Biochemist: The target is a YlxR domain-containing protein from the Terrabacteria group: MEAPTIAQGVRPRRQPQRTCIACRAEQGKRELIRLVRTPEGRVRVDPSGKANGRGAYVHPNRECWEKALRGGTIKNALKITPAVDDIEALRAFGLALPAKEGDSV

The starting antibody Fv, with heavy (HC) and light (LC) chains each numbered sequentially, is: VH: QVQLVQSGAEVKKPGASVKVSCKASGYTFTNYFIHWVRQAPGQRLEWMGWIVPISGSTRYSQKFQDRVTITRDTSTTTAYMELSSLRSEDTAVYYCALQSFREPKLGLSIWGQGTMVTVSS VL: DIVMTQSPDSLAVSLGERATINCKSSQSLLYSDYGKNFLAWYQQKPGQPPNLLIYWASTRASGVPDRFSGSGSGTDFTLTISSLQAEDVAVYYCHQYYYFPFTFGGGTKVEIK

Here is the predicted structure of the unmutated complex.
């Protein structure tokens, strides 16, 4: 916390950087969607970005989500084999995303 | 059952801004993406932009990029669309719509009732 | 941007007869890895928001009557109302959700002859 409000209000801020586990490109955290391994061993999209557990980040486009769901990408990033129901939910989420940004104009 | 309730009609002068609200009830907003779509009288539907409620990430149609801001408040499950530097051609009904990624999976399955914005001098 | 072109702009059909609406996209909407077309159809009545009829080109949304059917793939799509009812008088729009920006057809107004 930058508890002193006035003195800290003018300092420059940089977004923390994270790497997309699918394409390995860096982006600010706000540009990526966080997946979390919960303490209970589940894998899900983290709506708050603050959920307890090990995190991984993926671009909000269909191609990156497909890549993330292939092979051991999520397993390696989160150090867990996701439950079948969790994979299904992540796939549904990814299908709702648009095609990769460079293809839109 | 999800419902979207939008704020009421607005009359604005050219150069002003408008901010339309869209309150979702019935579900957490982590089950869907929120889109804004407008329709001028007698015209086709026109997509303005999108917000991912989880991250607050947005994408805007290039036509509106300079003038539109889409935000959300997670504690009230409400999305907002603000359009600045209004012109008469911005007179339209503005809709929020949900893209569910559960069931039904795709398409804009739930729509707000629409907000008429009239821009006149 | 993916351009969506509907035809006809309007059509008049007798009650109980078939109405056919065409939609063409400037790019394929078929996502080959999933085998689905990212194409939807909406019905819009005066003073109302659009109502989703069909998604993935051919899947009826919940509660949509059987007389509505969608077909086609790639770039050419069709909405068919097999037996027009009075409550089907509306404007119909096709919609691609493959790329941003999402784009809609120009609409087809269906009237009773």
């Amino acid at each position: 916390m930058e508890a002193p409000t006035i003195a800290q209000g003018v300092r420059p801020r940089r977004q923390p950087q994270r790497t997309c586990i699918a394409c390995r490109a860096e982006q600010g955290k706000r540009e990526l969607i966080r997946l979390v391994r919960t303490p209970e061993g589940r894998v899900r999209v983290d709506p708050s970005g603050k959920a307890n557990g090990r995190g991984a980040y993926v671009h909000p486009n269909r191609e990156c989500w497909e890549k993330a769901l292939r092979g051991g990408t999520i397993k390696n990033a989160l150090k867990i084999t996701p439950a079948v129901d969790d994979i299904e939910a992540l796939r549904a989420f990814g299908l709702a995303l648009p095609a990769k940004e460079g293809d839109s104009v | 059952q999800v419902q979207l309730v939008q704020s009421g009609a607005e009359v604005k002068k050219p150069g002003a801004s408008v901010k339309v609200s869209c309150k979702a009830s019935g579900y957490t907003f982590t089950n869907y993406f929120i889109h804004w779509v407008r329709q001028a009288p007698g015209q086709r539907l026109e997509w303005m932009g999108w917000i991912v409620p989880i991250s607050g990430s947005t994408r805007y149609s290039q036509k509106f990029q300079d003038r539109v801001t889409i935000t959300r408040d997670t504690s009230t499950t409400t999305a907002y669309m603000e359009l600045s530097s209004l012109r008469s051609e911005d007179t339209a009904v503005y809709y929020c719509a949900l893209q569910s990624f559960r069931e039904p999976k795709l398409g804009l399955s739930i729509w707000g009732q629409g907000t008429m914005v009239t821009v006149s001098s | 941007d993916i351009v969506m072109t509907q035809s006809p702009d309007s059509l008049a059909v007798s009650l109980g007869e078939r109405a056919t609406i065409n939609c063409k996209s400037s790019q394929s909407l078929l996502y080959s890895d999933y085998g689905k077309n990212f194409l939807a159809w909406y019905q819009q009545k005066p003073g109302q928001p659009p109502n989703l009829l069909i998604y993935w080109a051919s899947t009826r949304a919940s509660g949509v009557p059987d007389r509505f059917s969608g077909s086609g793939s790639g770039t050419d799509f069709t909405l068919t109302i097999s037996s027009l009812q009075a409550e089907d008088v509306a404007v119909y729009y096709c919609h691609q959700y493959y790329y941003f920006p999402f784009t809609f057809g120009g609409g087809t107004k269906v009237e009773i002859k």

Structural biologist: All structures and binding effects here are computed predictions, not measurements.

Biochemist: What happens with HC F33L + LC Y31R + LC F100S?

Structural biologist: The design is predicted to impair binding severely. Originally, HC F33 lies against target F93, A96 and L97, LC Y31 contacts target R62 and hydrogen-bonds to E66, and LC F100 touches target P98. With all three rings gone, the complex cannot be placed reliably, and no single substitution can be blamed.

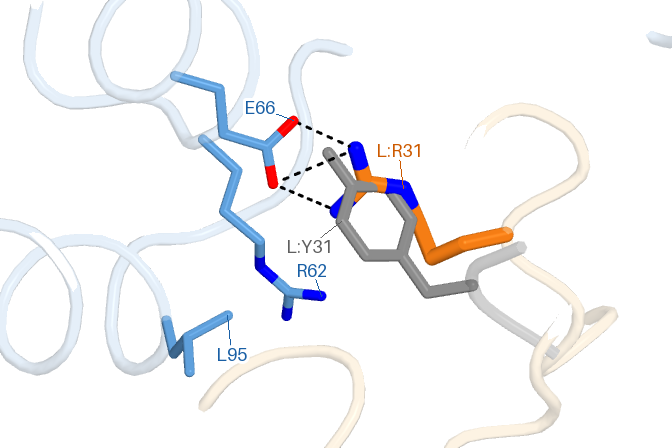
LC Y31R is shown near target R62, E66 and L95, with the old side chain gray, the new one orange and target residues blue. The close-ups each come from a single predicted structure, whose polar contacts are dashed; the text goes by what most predictions agree on, which may be fewer bonds.

Biochemist: And HC F33D + HC S55I + LC Y98D?

Structural biologist: This is also predicted to impair binding greatly, with no trustworthy pose. HC S55 had no stable contact, while LC Y98 hydrogen-bonded through its backbone to target R62 and A99. Burying aspartate in the hydrophobic site of HC F33 is plausibly costly. The starting design stays.

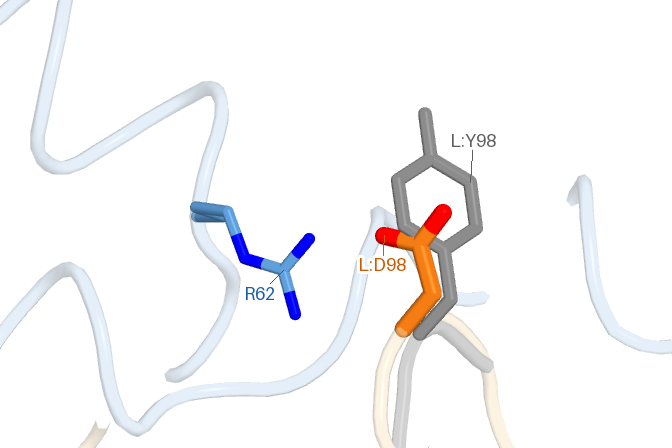
LC Y98D is shown near target R62, with the variant laid onto the earlier pose.

Biochemist: What about HC S57L + LC D33N?

Structural biologist: The pair is predicted to improve binding and becomes the best design so far. The serine made no lasting contact, whereas leucine reaches target E31 and P60, and HC R59 gains a salt bridge to E31. LC D33 sat near the likewise negative target E66; neutral asparagine hydrogen-bonds to it instead. Either change could be responsible.

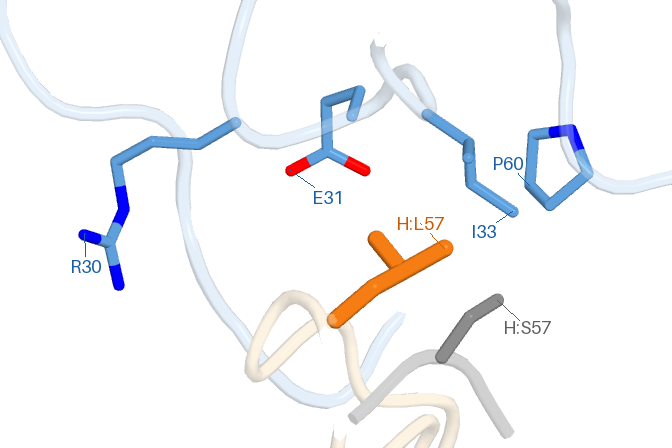
HC S57L is shown with target R30, E31, I33 and P60.

Biochemist: Suppose we add HC I54H + HC P104L + LC F38Y.

Structural biologist: These are predicted to improve binding further, so all three carry forward. Histidine keeps the isoleucine's contacts with target V45 and P47 and adds D46. Leucine meets target helix residues A92 and L95, where proline had no steady partner. Tyrosine still rests against target R62 and adds hydrogen bonds to it and to the L95 backbone. The pose also shifts, bringing HC L57 onto target L32 and LC Y31 onto L95.

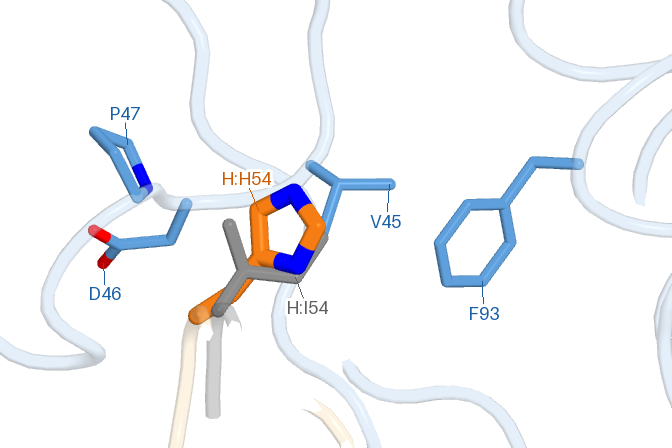
HC I54H is shown with target V45, D46, P47 and F93.

Biochemist: How does HC F33I fare?

Structural biologist: It is predicted to impair binding sharply. Phenylalanine spans target F93, A96 and L97, but isoleucine reaches only F93. Other HC residues gain contacts with target F93 and A92, apparently without compensating for the broad ring.

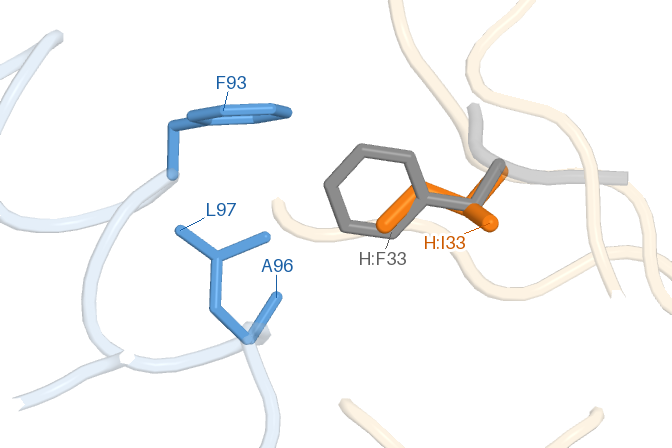
HC F33I is shown with target F93, A96 and L97.

Biochemist: And HC F33M?

Structural biologist: Methionine is predicted to impair binding too, though less. It touches all three target residues, but HC H54 loses target D46 and HC L57 loses L32. A flexible chain may supply the reach without the ring's fit, so phenylalanine stays.

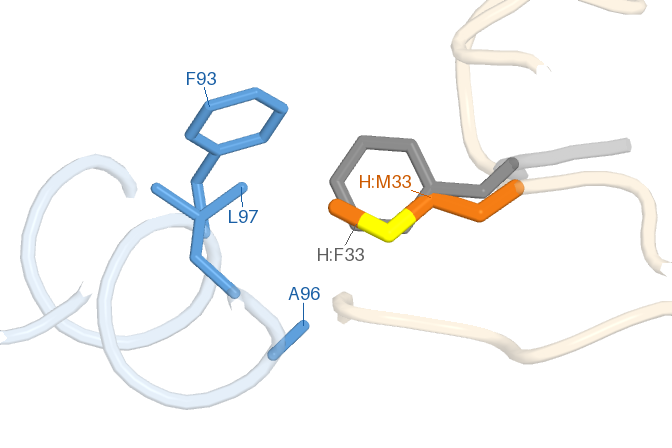
HC F33M is shown with target F93, A96 and L97.

Biochemist: What does LC Y99L do?

Structural biologist: It is predicted to improve binding and joins the best design so far. Tyrosine touched only target A99, while leucine also reaches E101. LC Y98 gains packing against target R62, although HC W50 loses P98. The smaller side chain may settle more easily along this target loop.

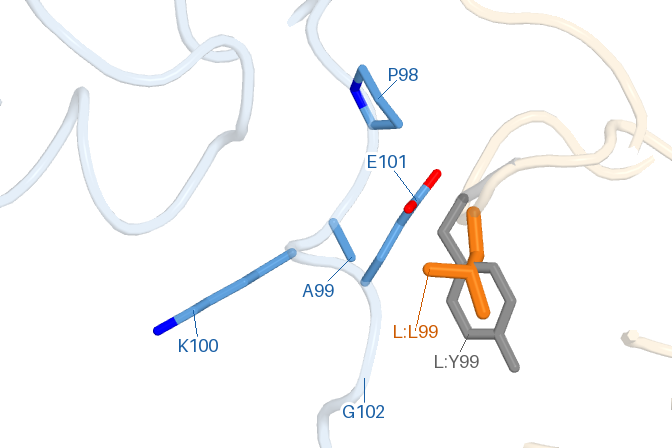
LC Y99L is shown beside target P98, A99, K100, E101 and G102.

Biochemist: What about LC Y34F?

Structural biologist: Removing that hydroxyl is predicted to impair binding, so tyrosine stays. Both rings lie against target L95, and the only loss is the distant contact of HC H54 with target D46. The contacts don't really explain this result.

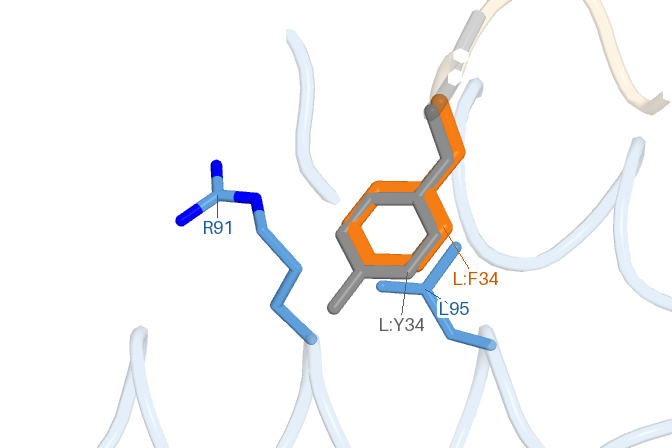
LC Y34F is shown with target R91 and L95.

Biochemist: And HC H54I + HC L104V + LC Y38F?

Structural biologist: Together they are predicted to impair binding substantially. Isoleucine gives up target D46, the shorter valine keeps A92 but misses L95, and phenylalanine cannot hydrogen-bond to the L95 backbone. Losing two holds on target L95 may matter, though the effects are entangled.

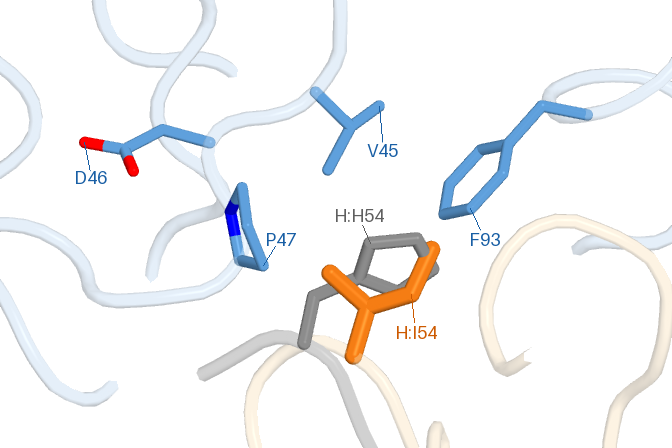
HC H54I is shown with target V45, D46, P47 and F93.

Biochemist: How about HC F33Y + LC L99F?

Structural biologist: This design is predicted to impair binding heavily. Tyrosine still covers target F93, A96 and L97, and phenylalanine still touches A99 and E101. HC H54 and L57 lose target D46 and L32, respectively. Extra bulk might disturb the fit, but the contacts hardly account for so large an effect.

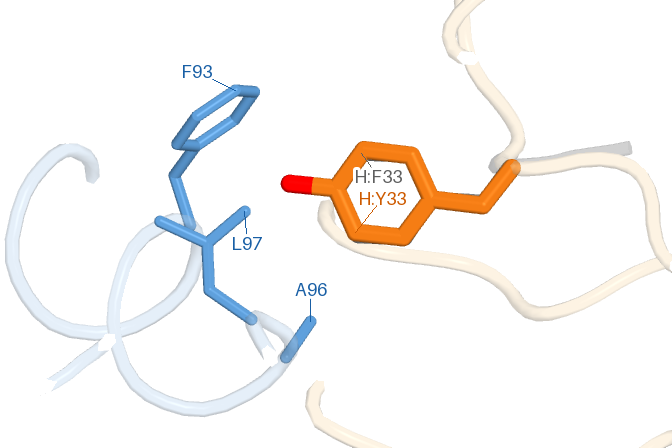
HC F33Y is shown with target F93, A96 and L97.

Biochemist: What comes of LC Y31M?

Structural biologist: It is predicted to impair binding markedly. Tyrosine lies against target R62 and L95 and hydrogen-bonds to E66, while methionine only grazes R91. The pose moves, and the salt bridge from HC R59 to target E31 disappears. The ring and hydroxyl together probably help position the antibody.

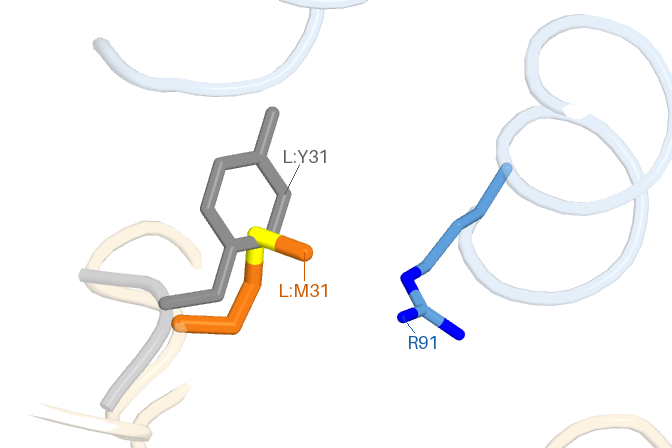
LC Y31M is shown near target R91, with the old binder laid onto the new pose.

Biochemist: And HC L57M + HC F101L?

Structural biologist: The combination is predicted to impair binding greatly. Methionine keeps target E31, L32 and P60 and adds I33, while leucine touches target F93 as phenylalanine did. Only the HC H54 contact with target D46 goes. Losing ring-to-ring packing could matter, but neither substitution is tested alone.

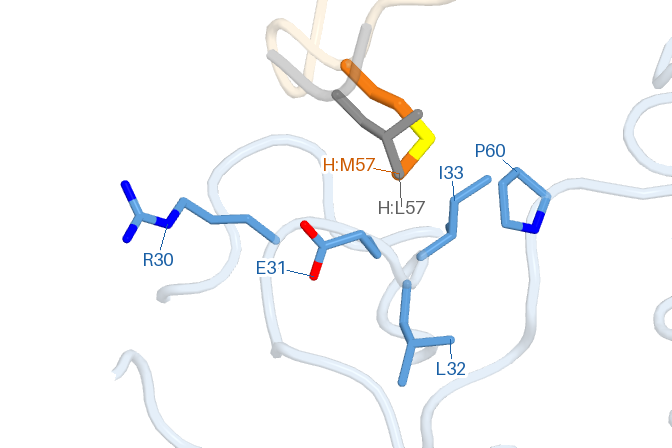
HC L57M is shown with target R30, E31, L32, I33 and P60.

Biochemist: What about HC F101Y?

Structural biologist: That is predicted to impair binding, so phenylalanine remains. The ring still meets target F93, and HC H54 again loses target D46. The hydroxyl gains no hydrogen bond to the target and may be unwelcome on this hydrophobic surface.

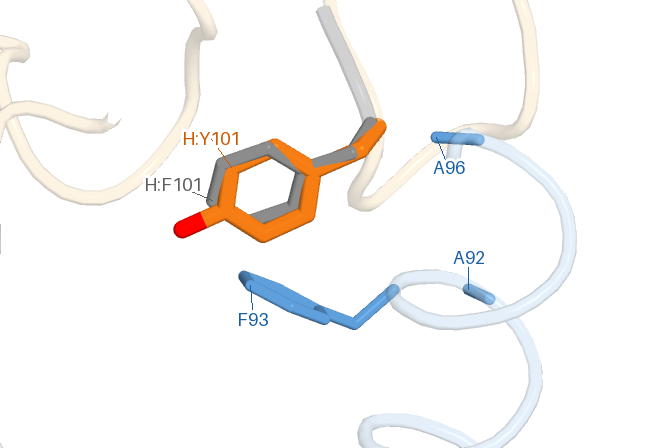
HC F101Y is shown with target A92, F93 and A96.

Biochemist: How does HC L57A compare?

Structural biologist: Alanine is predicted to impair binding severely. It merely brushes target R30, abandoning leucine's contacts with E31, L32 and P60, and the HC R59 salt bridge is lost. Leucine seems both to fill this site and to support that charge pair.

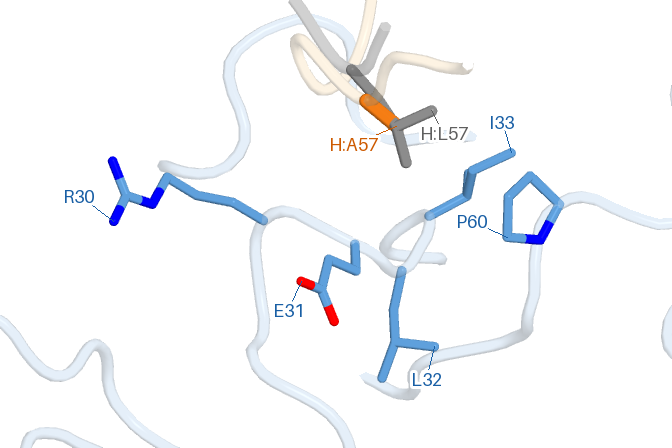
HC L57A is shown with target R30, E31, L32, I33 and P60.

Biochemist: And HC F33Y + HC L57T?

Structural biologist: These are predicted to impair binding by a wide margin. Tyrosine keeps the ring's contacts and adds a hydrogen bond to the target F93 backbone. Threonine only skims target L32 and P60, and the salt bridge goes again. The resemblance to alanine suggests that shortening HC 57 contributes, without clearing the tyrosine.

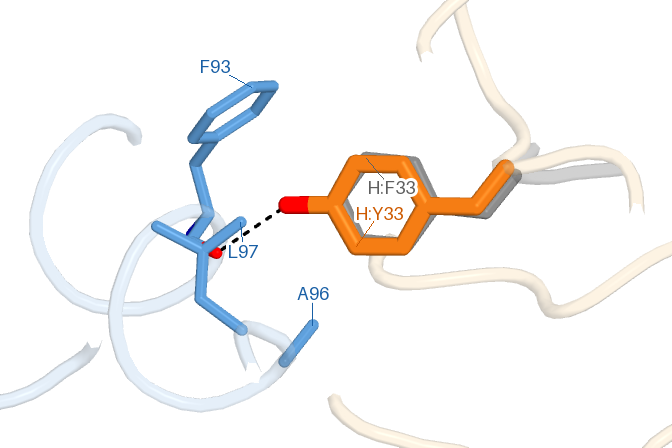
HC F33Y is shown with target F93, A96 and L97.

Biochemist: What happens with HC H54I + LC Y38F?

Structural biologist: This double reversion is predicted to impair binding. The contact with target D46 and the hydrogen bond to the L95 backbone both disappear. The setback is smaller than when HC L104V accompanied them, suggesting that leucine's reach to target L95 is valuable.

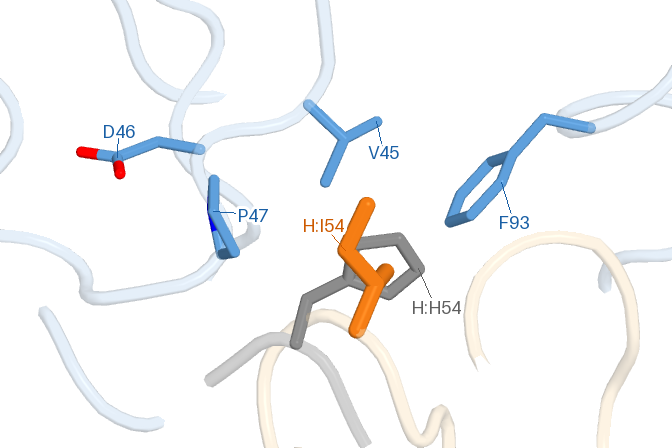
HC H54I is shown with target V45, D46, P47 and F93.

Biochemist: Which design is best overall?

Structural biologist: The one carrying HC I54H + HC S57L + HC P104L + LC D33N + LC F38Y + LC Y99L. It has a confidently modelled interface and is predicted to improve binding greatly over the start: VH: QVQLVQSGAEVKKPGASVKVSCKASGYTFTNYFIHWVRQAPGQRLEWMGWIVPHSGLTRYSQKFQDRVTITRDTSTTTAYMELSSLRSEDTAVYYCALQSFRELKLGLSIWGQGTMVTVSS VL: DIVMTQSPDSLAVSLGERATINCKSSQSLLYSNYGKNYLAWYQQKPGQPPNLLIYWASTRASGVPDRFSGSGSGTDFTLTISSLQAEDVAVYYCHQYYLFPFTFGGGTKVEIK

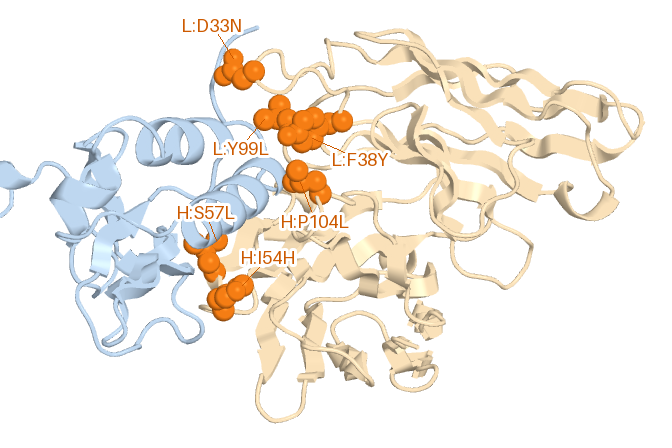
The final complex shows the target in pale blue, the binder in pale orange and side chains differing from the start as orange spheres.

Biochemist: So what does this target want from a binder?

Structural biologist: The predictions favor hydrophobic coverage of target A92, F93, L95, A96 and L97, using phenylalanines at HC 33 and 101, leucine at HC 104 and tyrosine at LC 34. Around target R62, E66 and L95, they favor tyrosines at LC 31 and 38 that combine packing with hydrogen bonding. Neutral asparagine at LC 33 and histidine at HC 54 also appear suitable, though neither is tested alone. Leucine suits HC 57, beside the salt bridge from HC R59 to target E31, and LC 99, along the target loop at A99 and E101.

They disfavor replacing the rings at HC 33 or LC 31 with aliphatic chains, shortening HC 57 or 104, and probably placing negative charge beside target E66. Even adding a hydroxyl at HC 101 or removing one at LC 34 is predicted to impair binding.